The target is a type II toxin-antitoxin system RelE/ParE family toxin from Coriobacteriales.

Target sequence: MDKLYATKKLEEICTDEKKCRRMRPDIAKGIKLRHNALETAYDLDDLTSLDLGGRWHQLHGNRKNQWAGKLTKNYRIIVEPINGSIKVTEIEKTTDKASAIKVISIEDYH

Starting minibinder: GLIAEIIDDAEFVIGSMRFIEAAEYEKSQVEPGSEESKRNQKVIDFNLNAIDYHSGDIVDLSRELAAEIAAQ

Backbone model:
Amino acid sequence: MDKLYATKKLEEICTDEKKCRRMRPDIAKGIKLRHNALETAYDLDDLTSLDLGGRWHQLHGNRKNQWAGKLTKNYRIIVEPINGSIKVTEIEKTTDKASAIKVISIEDYH
Amino acid sequence: GLIAEIIDDAEFVIGSMRFIEAAEYEKSQVEPGSEESKRNQKVIDFNLNAIDYHSGDIVDLSRELAAEIAAQ
Repeated sequence: MDKLYATKKLEEICTDEKKCRRMRPDIAKGIKLRHNALETAYDLDDLTSLDLGGRWHQLHGNRKNQWAGKLTKNYRIIVEPINGSIKVTEIEKTTDKASAIKVISIEDYH
Repeated sequence: GLIAEIIDDAEFVIGSMRFIEAAEYEKSQVEPGSEESKRNQKVIDFNLNAIDYHSGDIVDLSRELAAEIAAQ
């Protein structure tokens, strides 16, 4: 999938493995694996089938457009599918080869 | 607890091994260097990384479990 990031810090820790290991050694391996799943997956349906260990699940209520993947016992990576390209007229059909996804946050799920 | 997490990790390792087998087969059915071949290679590479991750987690959890037993 094509990827966007809510902040430059998120982009750095997702795309620069050395910086991620230096800044977040506690979750770096999880970040690398889940981000690799996002790179590999065709869309969200493919992601949930490909990356069983990520335990990807849709959030509830006003976050129903967001999905959480496991980083550690307590940490999750939150993503949001982006269907708003300027001329994506049939998003719900999802026959396109690749989707865009936005990395929103890394959250502590205590 | 710890035992359940170890079992989950082991099941994910086995599942990733099955994904690799399937992707190697699919890759053998298409033209080398094709986009489909490259995609199957990405699936293989992801699952190799997943096996490394979950196997490491099994070792870590097993050490934690051993320490708990030794403290009894």

All structures and binding outcomes here are computed predictions, not experimental measurements.

## Round 1: positions 12 and 52

The first replacements in the binder are F12->K and D52->S. F12, on helix 1, rests against target L52 and G53, while binder D52, on helix 2, has no stable partner.

Computed binding goes down sharply, and the starting design remains the current lead. The variant has no reliable pose to inspect. Putting a charge on a nonpolar patch is a plausible cause, although D52->S may contribute.

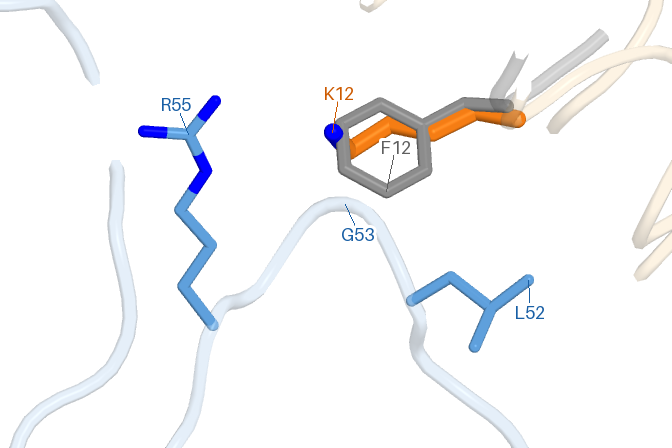
F12->K beside target L52, G53 and R55, with the old side chain in gray, the new one in orange and target residues in blue. Throughout, dashed lines are the polar contacts of just the one model drawn; some don't hold up in repeat predictions, and the text doesn't count them.

## Round 2: positions 8, 39 and 49

This round combines D8->S, R39->M and N49->S. D8 forms a salt bridge with target R55. On helix 2, R39 lies against target Y42 and pairs with target D46, and N49 hydrogen-bonds to target N36.

The combination is computed to be strongly unfavorable and is dropped. No dependable pose emerges. Neither serine nor methionine can form a salt bridge, so lost charge pairing may be responsible.

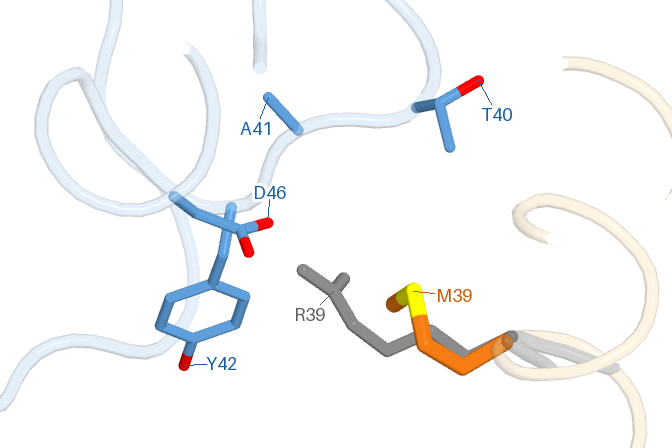
R39->M, laid onto the earlier design's pose, near target T40, A41, Y42 and D46.

## Round 3: positions 19 and 46

Next come F19->R and F46->D. F19, on helix 1, only grazes target S49 and L50. F46, on helix 2, nestles among target L33, N36, A37, T40, L50 and D51.

Computed binding falls steeply, so neither is kept. The binder cannot be placed with confidence. Aspartate would probably leave this largely nonpolar pocket underfilled and bring a negative charge near target D51, though the arginine's share is unknown.

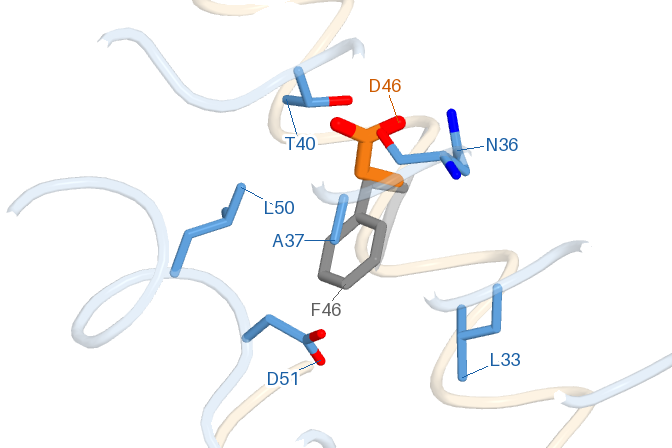
F46->D, laid onto the earlier design's pose, among target L33, N36, A37, T40, L50 and D51.

## Round 4: positions 19, 42 and 46

F19->R returns, now with K42->S and F46->N. F19 and K42 make only marginal contacts, the latter with target T40, while F46 fills the pocket between target L33 and L50.

The result is a large drop in computed binding, and the current lead stands. Again the pose is uncertain. Asparagine is neutral, which suggests that losing the ring matters even without an added charge, but F19->R is common to both variants and could also be at fault.

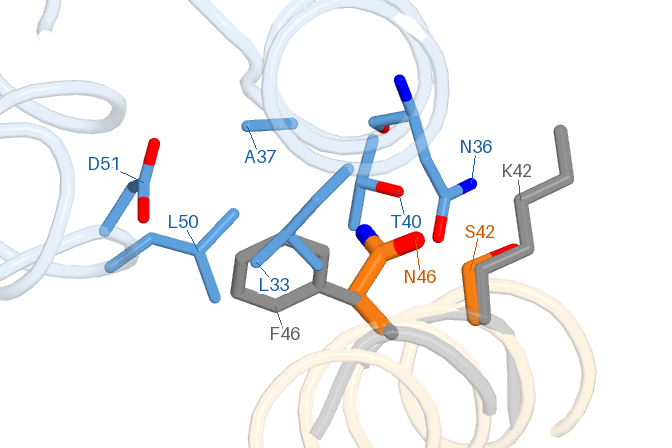
F46->N and K42->S, laid onto the earlier design's pose, with target L33, N36, A37, T40, L50 and D51.

## Round 5: positions 35, 42 and 49

Helix 2 receives E35->P, K42->A and N49->L. E35 has no lasting contact, K42 brushes target T40, and N49 makes its hydrogen bond to target N36.

Computed binding goes up greatly, and this variant becomes the current lead. L49 lies against target K32, L33 and N36, while P35 stays clear of the target and A42 still just reaches T40. Trading an exposed hydrogen bond for nonpolar packing is the most visible explanation. Proline can also suit the start of a helix, however, and the credit belongs to the three together.

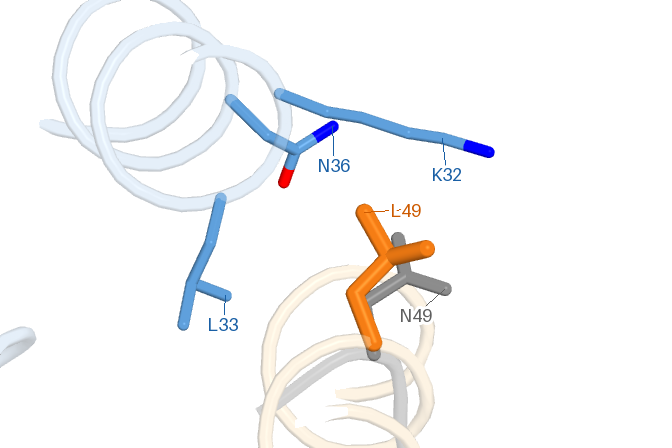
N49->L beside target K32, L33 and N36.

## Round 6: positions 5, 8 and 12

Helix 1 takes E5->D, D8->S and F12->K. In the current lead, E5 forms a salt bridge with target K73, D8 lightly touches target R55, and F12 covers target L52 and G53.

These replacements are computed to be highly unfavorable and are discarded. The shorter D5 loses K73, and S8 only skims R55. K12 keeps G53 but leaves L52 and brings its positive charge close to R55. Lost packing and poorer charge matching probably add up.

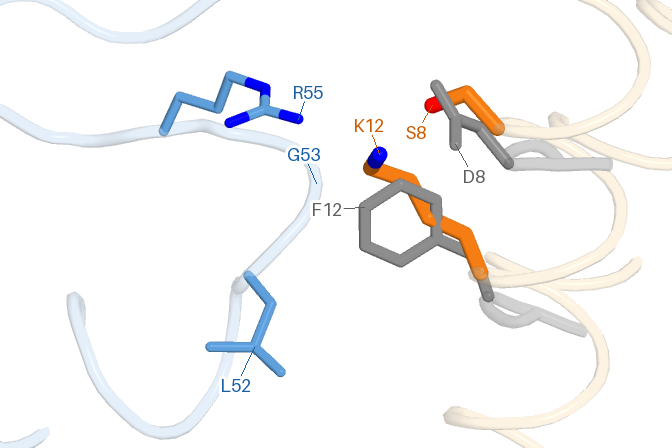
F12->K and D8->S near target L52, G53 and R55.

## Round 7: position 50

The single replacement A50->G removes a methyl group from helix 2, where the alanine makes slight contact with target L33.

Computed binding goes down by a wide margin, so A50 stays. G50 still grazes L33, and binder F12 gains contact with target R55, which does little to explain the loss. Glycine's flexibility may destabilize the helix that presents F46, L49 and Y53.

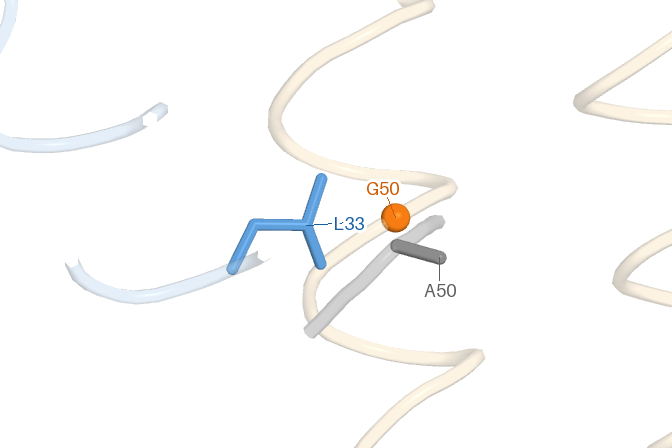
A50->G next to target L33.

## Round 8: position 54

H54->Y changes a helix 2 residue that has no consistent contact with the target.

The replacement is computed to be favorable and joins the current lead. Y54 lies against target L33 and hydrogen-bonds to target R34. Tyrosine seems to suit this mixed surface because its larger ring reaches the leucine while its hydroxyl offers a polar partner.

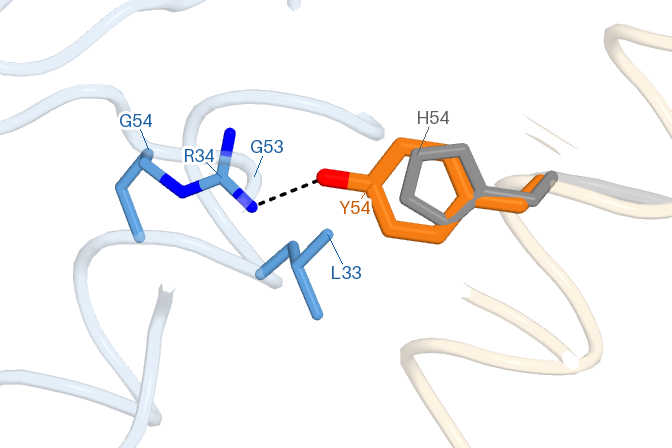
H54->Y with target L33, R34, G53 and G54.

## Round 9: positions 19 and 54

Here F19->I accompanies Y54->Q. F19 sits at the fringe of target S49 and L50, and Y54 engages target L33 and R34.

Computed binding drops heavily, leaving the current lead unchanged. I19 packs against target L50 and L52, but Q54 loses both of tyrosine's partners and merely brushes target G53. Binder V43 loses target L50, and binder Y53 loses target G30 and its hydrogen bond to target L71. Despite new contacts from F12 to target R55 and Y53 to target K32, helix 2 appears less well seated.

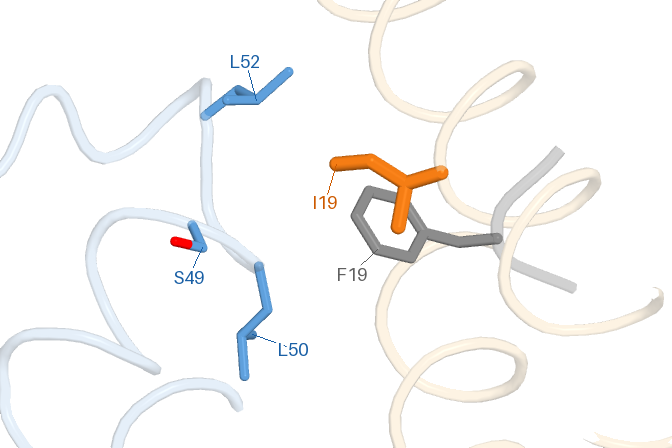
F19->I beside target S49, L50 and L52.

## Round 10: positions 8 and 53

The replacements are D8->F and Y53->L. D8 pairs with target R55 in the current lead. Y53, on helix 2, lies across target K29, G30 and L33 and hydrogen-bonds to the backbone of target L71.

This pair is computed to be very unfavorable and is set aside. F8 contacts target G53 and R55 but cannot form the salt bridge. L53 keeps K29 and L33 while losing G30 and the backbone bond. Nonpolar contact apparently does not compensate for these losses, though their shares cannot be separated.

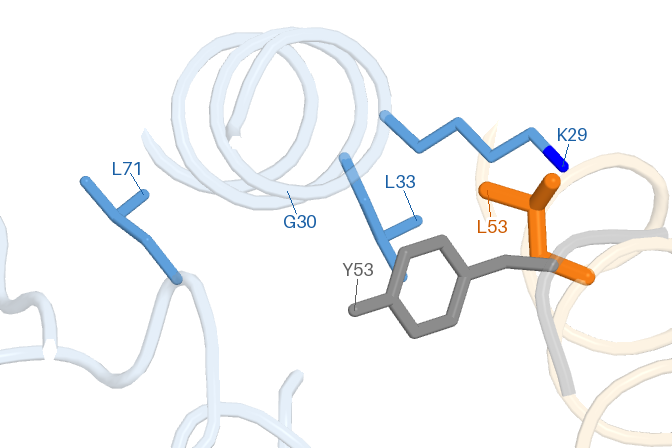
Y53->L with target K29, G30, L33 and L71.

## Round 11: positions 5, 42 and 43

This variant carries E5->L, A42->M and V43->F. E5 and A42 lightly touch target K73 and T40, respectively, and V43, on helix 2, rests on target L50.

A large fall in computed binding rules it out. M42 packs on T40 and F43 retains L50, but L5 has no stable contact and binder D8 loses its salt bridge to target R55. The bulkier residues may shift the binder, or the weakened charge pairing on helix 1 may be the main cost.

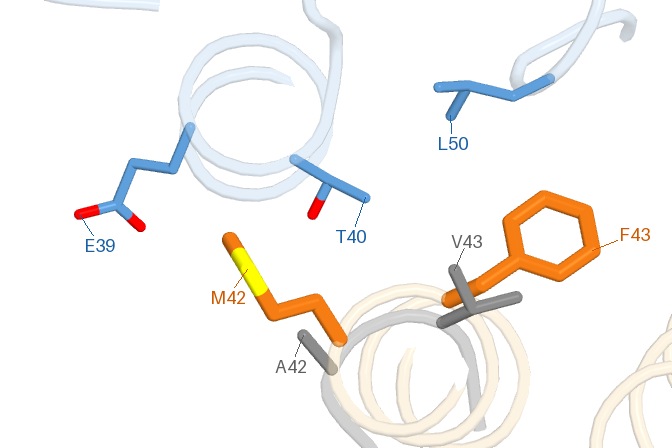
V43->F and A42->M near target E39, T40 and L50.

## Round 12: positions 8, 39 and 49

D8->E is combined with R39->V and L49->T. D8 pairs with target R55. R39 contacts target Y42, pairs with target D46 and hydrogen-bonds to the backbone of target T40. L49 covers target K32, L33 and N36.

Computed binding goes down a long way, and the current lead holds. E8 preserves its salt bridge, but V39 loses every partner and T49 only skims L33 and N36. Binder V43 leaves target L50, while binder F46 gains T40. Valine and threonine are probably too short here, and both favor helices less than the residues they replace.

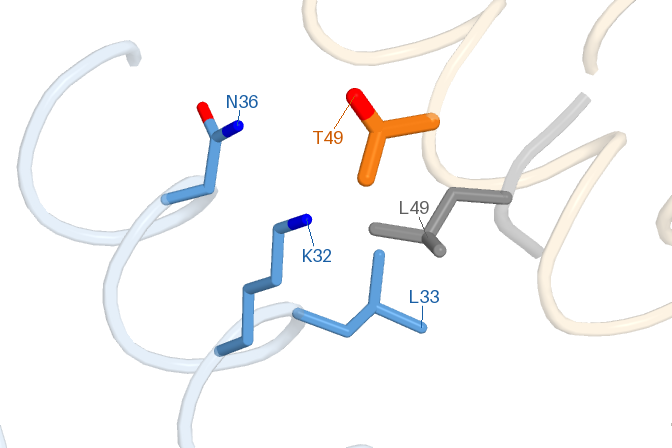
L49->T beside target K32, L33 and N36.

## Round 13: positions 46 and 54

F46->N is now paired with Y54->H. F46 contacts target L33, N36, A37, L50 and D51, and Y54 contacts target L33 and R34.

The pair is computed to be strongly unfavorable and is not retained. No trustworthy pose is found. Restoring histidine reverses the gain of round 8, and removing the ring at 46 likely deepens the loss, since both positions cover L33.

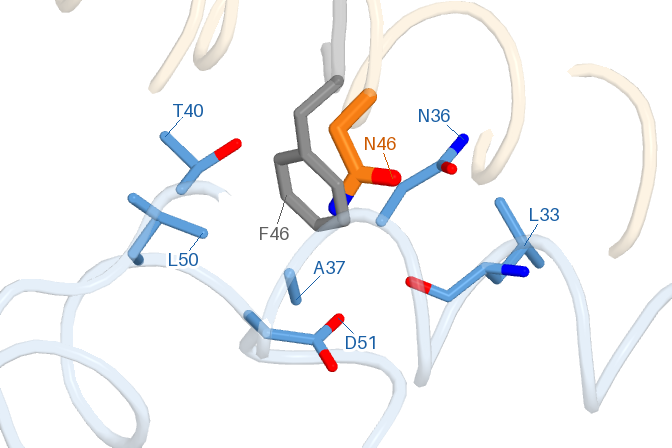
F46->N among target L33, N36, A37, T40, L50 and D51.

## Round 14: positions 12 and 46

F12->K and F46->N replace two aromatic residues, one lying on target L52 and G53 and the other in the pocket between target L33 and L50.

Computed binding declines sharply, so both phenylalanines remain. K12 contacts target G53 and R55 and hydrogen-bonds to the G53 backbone, but sits near the like charges of target R55 and K70. N46 touches and hydrogen-bonds to target N36 and L33, the latter through its backbone, yet leaves A37, L50 and D51. Binder F19 gains target S49, L50 and L52, while binder L49 and Y53 lose contacts. The added hydrogen bonds seem a poor exchange for repulsion and an underfilled pocket.

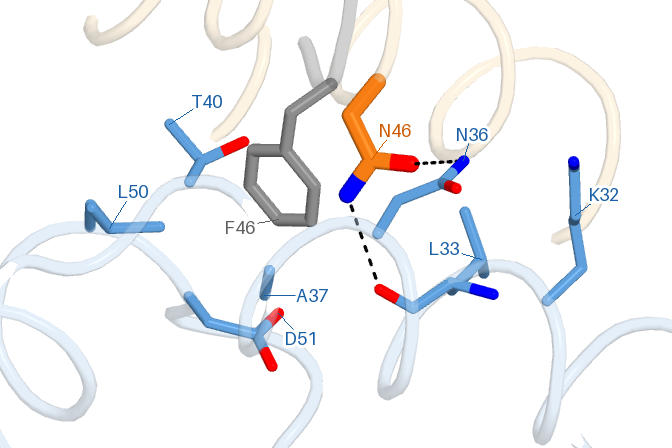
F46->N with target K32, L33, N36, A37, T40, L50 and D51.

## Round 15: positions 12 and 39

The replacements are F12->L and R39->K. F12 rests on target L52 and G53, and R39 engages target Y42, D46 and the T40 backbone.

Computed binding goes up, and both enter the current lead. L12 and K39 keep the same partners, so the contacts do not explain the gain. Each preserves its position's chemistry, nonpolar at 12 and long and positive at 39, and either might fit more comfortably.

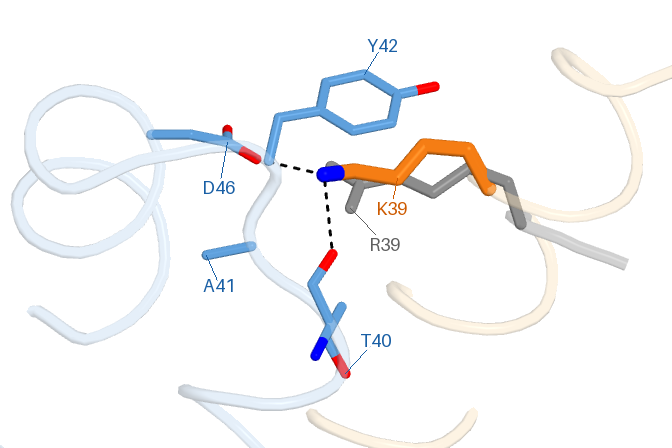
R39->K near target T40, A41, Y42 and D46.

## Round 16: positions 19 and 39

F19->Y comes with K39->L. F19 grazes target S49, L50 and L52, while K39 holds target Y42, D46 and the T40 backbone.

The pair is computed to be unfavorable, and the current lead is kept. Y19 adds a hydrogen bond to the backbone of target S49, but L39 retains only slight contact with T40, and binder V43 loses target L50. The missing charge at 39 is a likely cause, consistent with the methionine and valine variants, although none tests it alone.

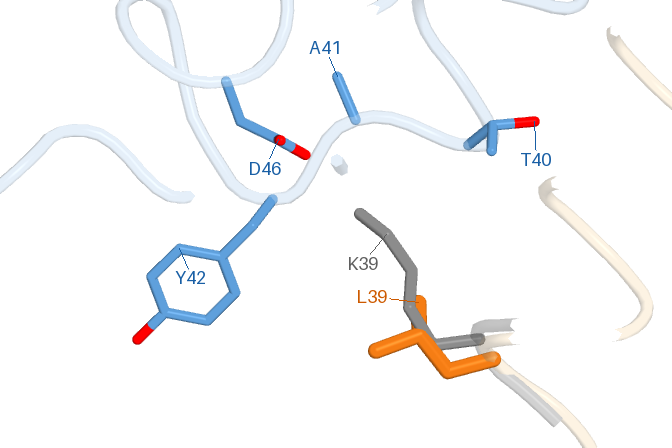
K39->L near target T40, A41, Y42 and D46.

## What the predictions favor

The best design is the one from round 15, carrying F12->L, E35->P, R39->K, K42->A, N49->L and H54->Y. Its computed binding is far above that of the start, and its interface is predicted with confidence.

Final minibinder: GLIAEIIDDAELVIGSMRFIEAAEYEKSQVEPGSPESKKNQAVIDFNLLAIDYYSGDIVDLSRELAAEIAAQ

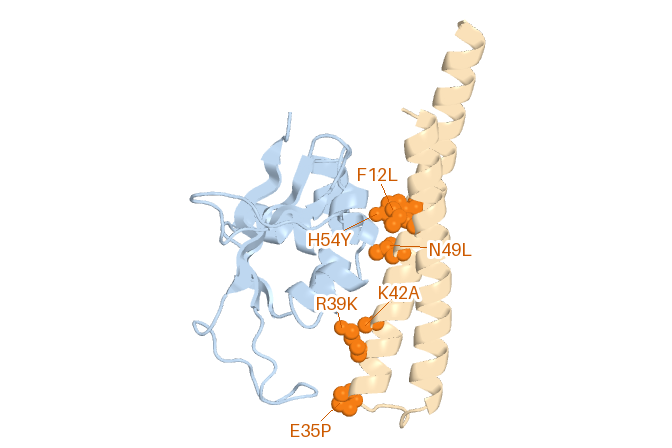
The final complex, with the target in pale blue, the binder in pale orange and side chains that differ from the start as orange spheres.

The predictions favor a binder whose helix 2 surrounds target L33 with large nonpolar or aromatic side chains. F46 fills the pocket reaching to target L50, with V43 alongside, and L49 covers target K32, L33 and N36. The tyrosines add hydrogen bonds to this packing, Y53 to the backbone of target L71 and Y54 to target R34.

Around this core, they favor a long positive side chain at 39, facing target Y42 and D46, and a nonpolar one such as leucine at 12, over target L52 and G53. Acidic residues at 5 and 8 suit target K73 and R55, although those salt bridges come and go between models.

They disfavor glycine at 50, small polar residues at 46, lysine at 12, uncharged residues at 39 and the loss of either tyrosine. Only the replacements at 50 and 54 are tested alone, so the other preferences are inferred from combinations.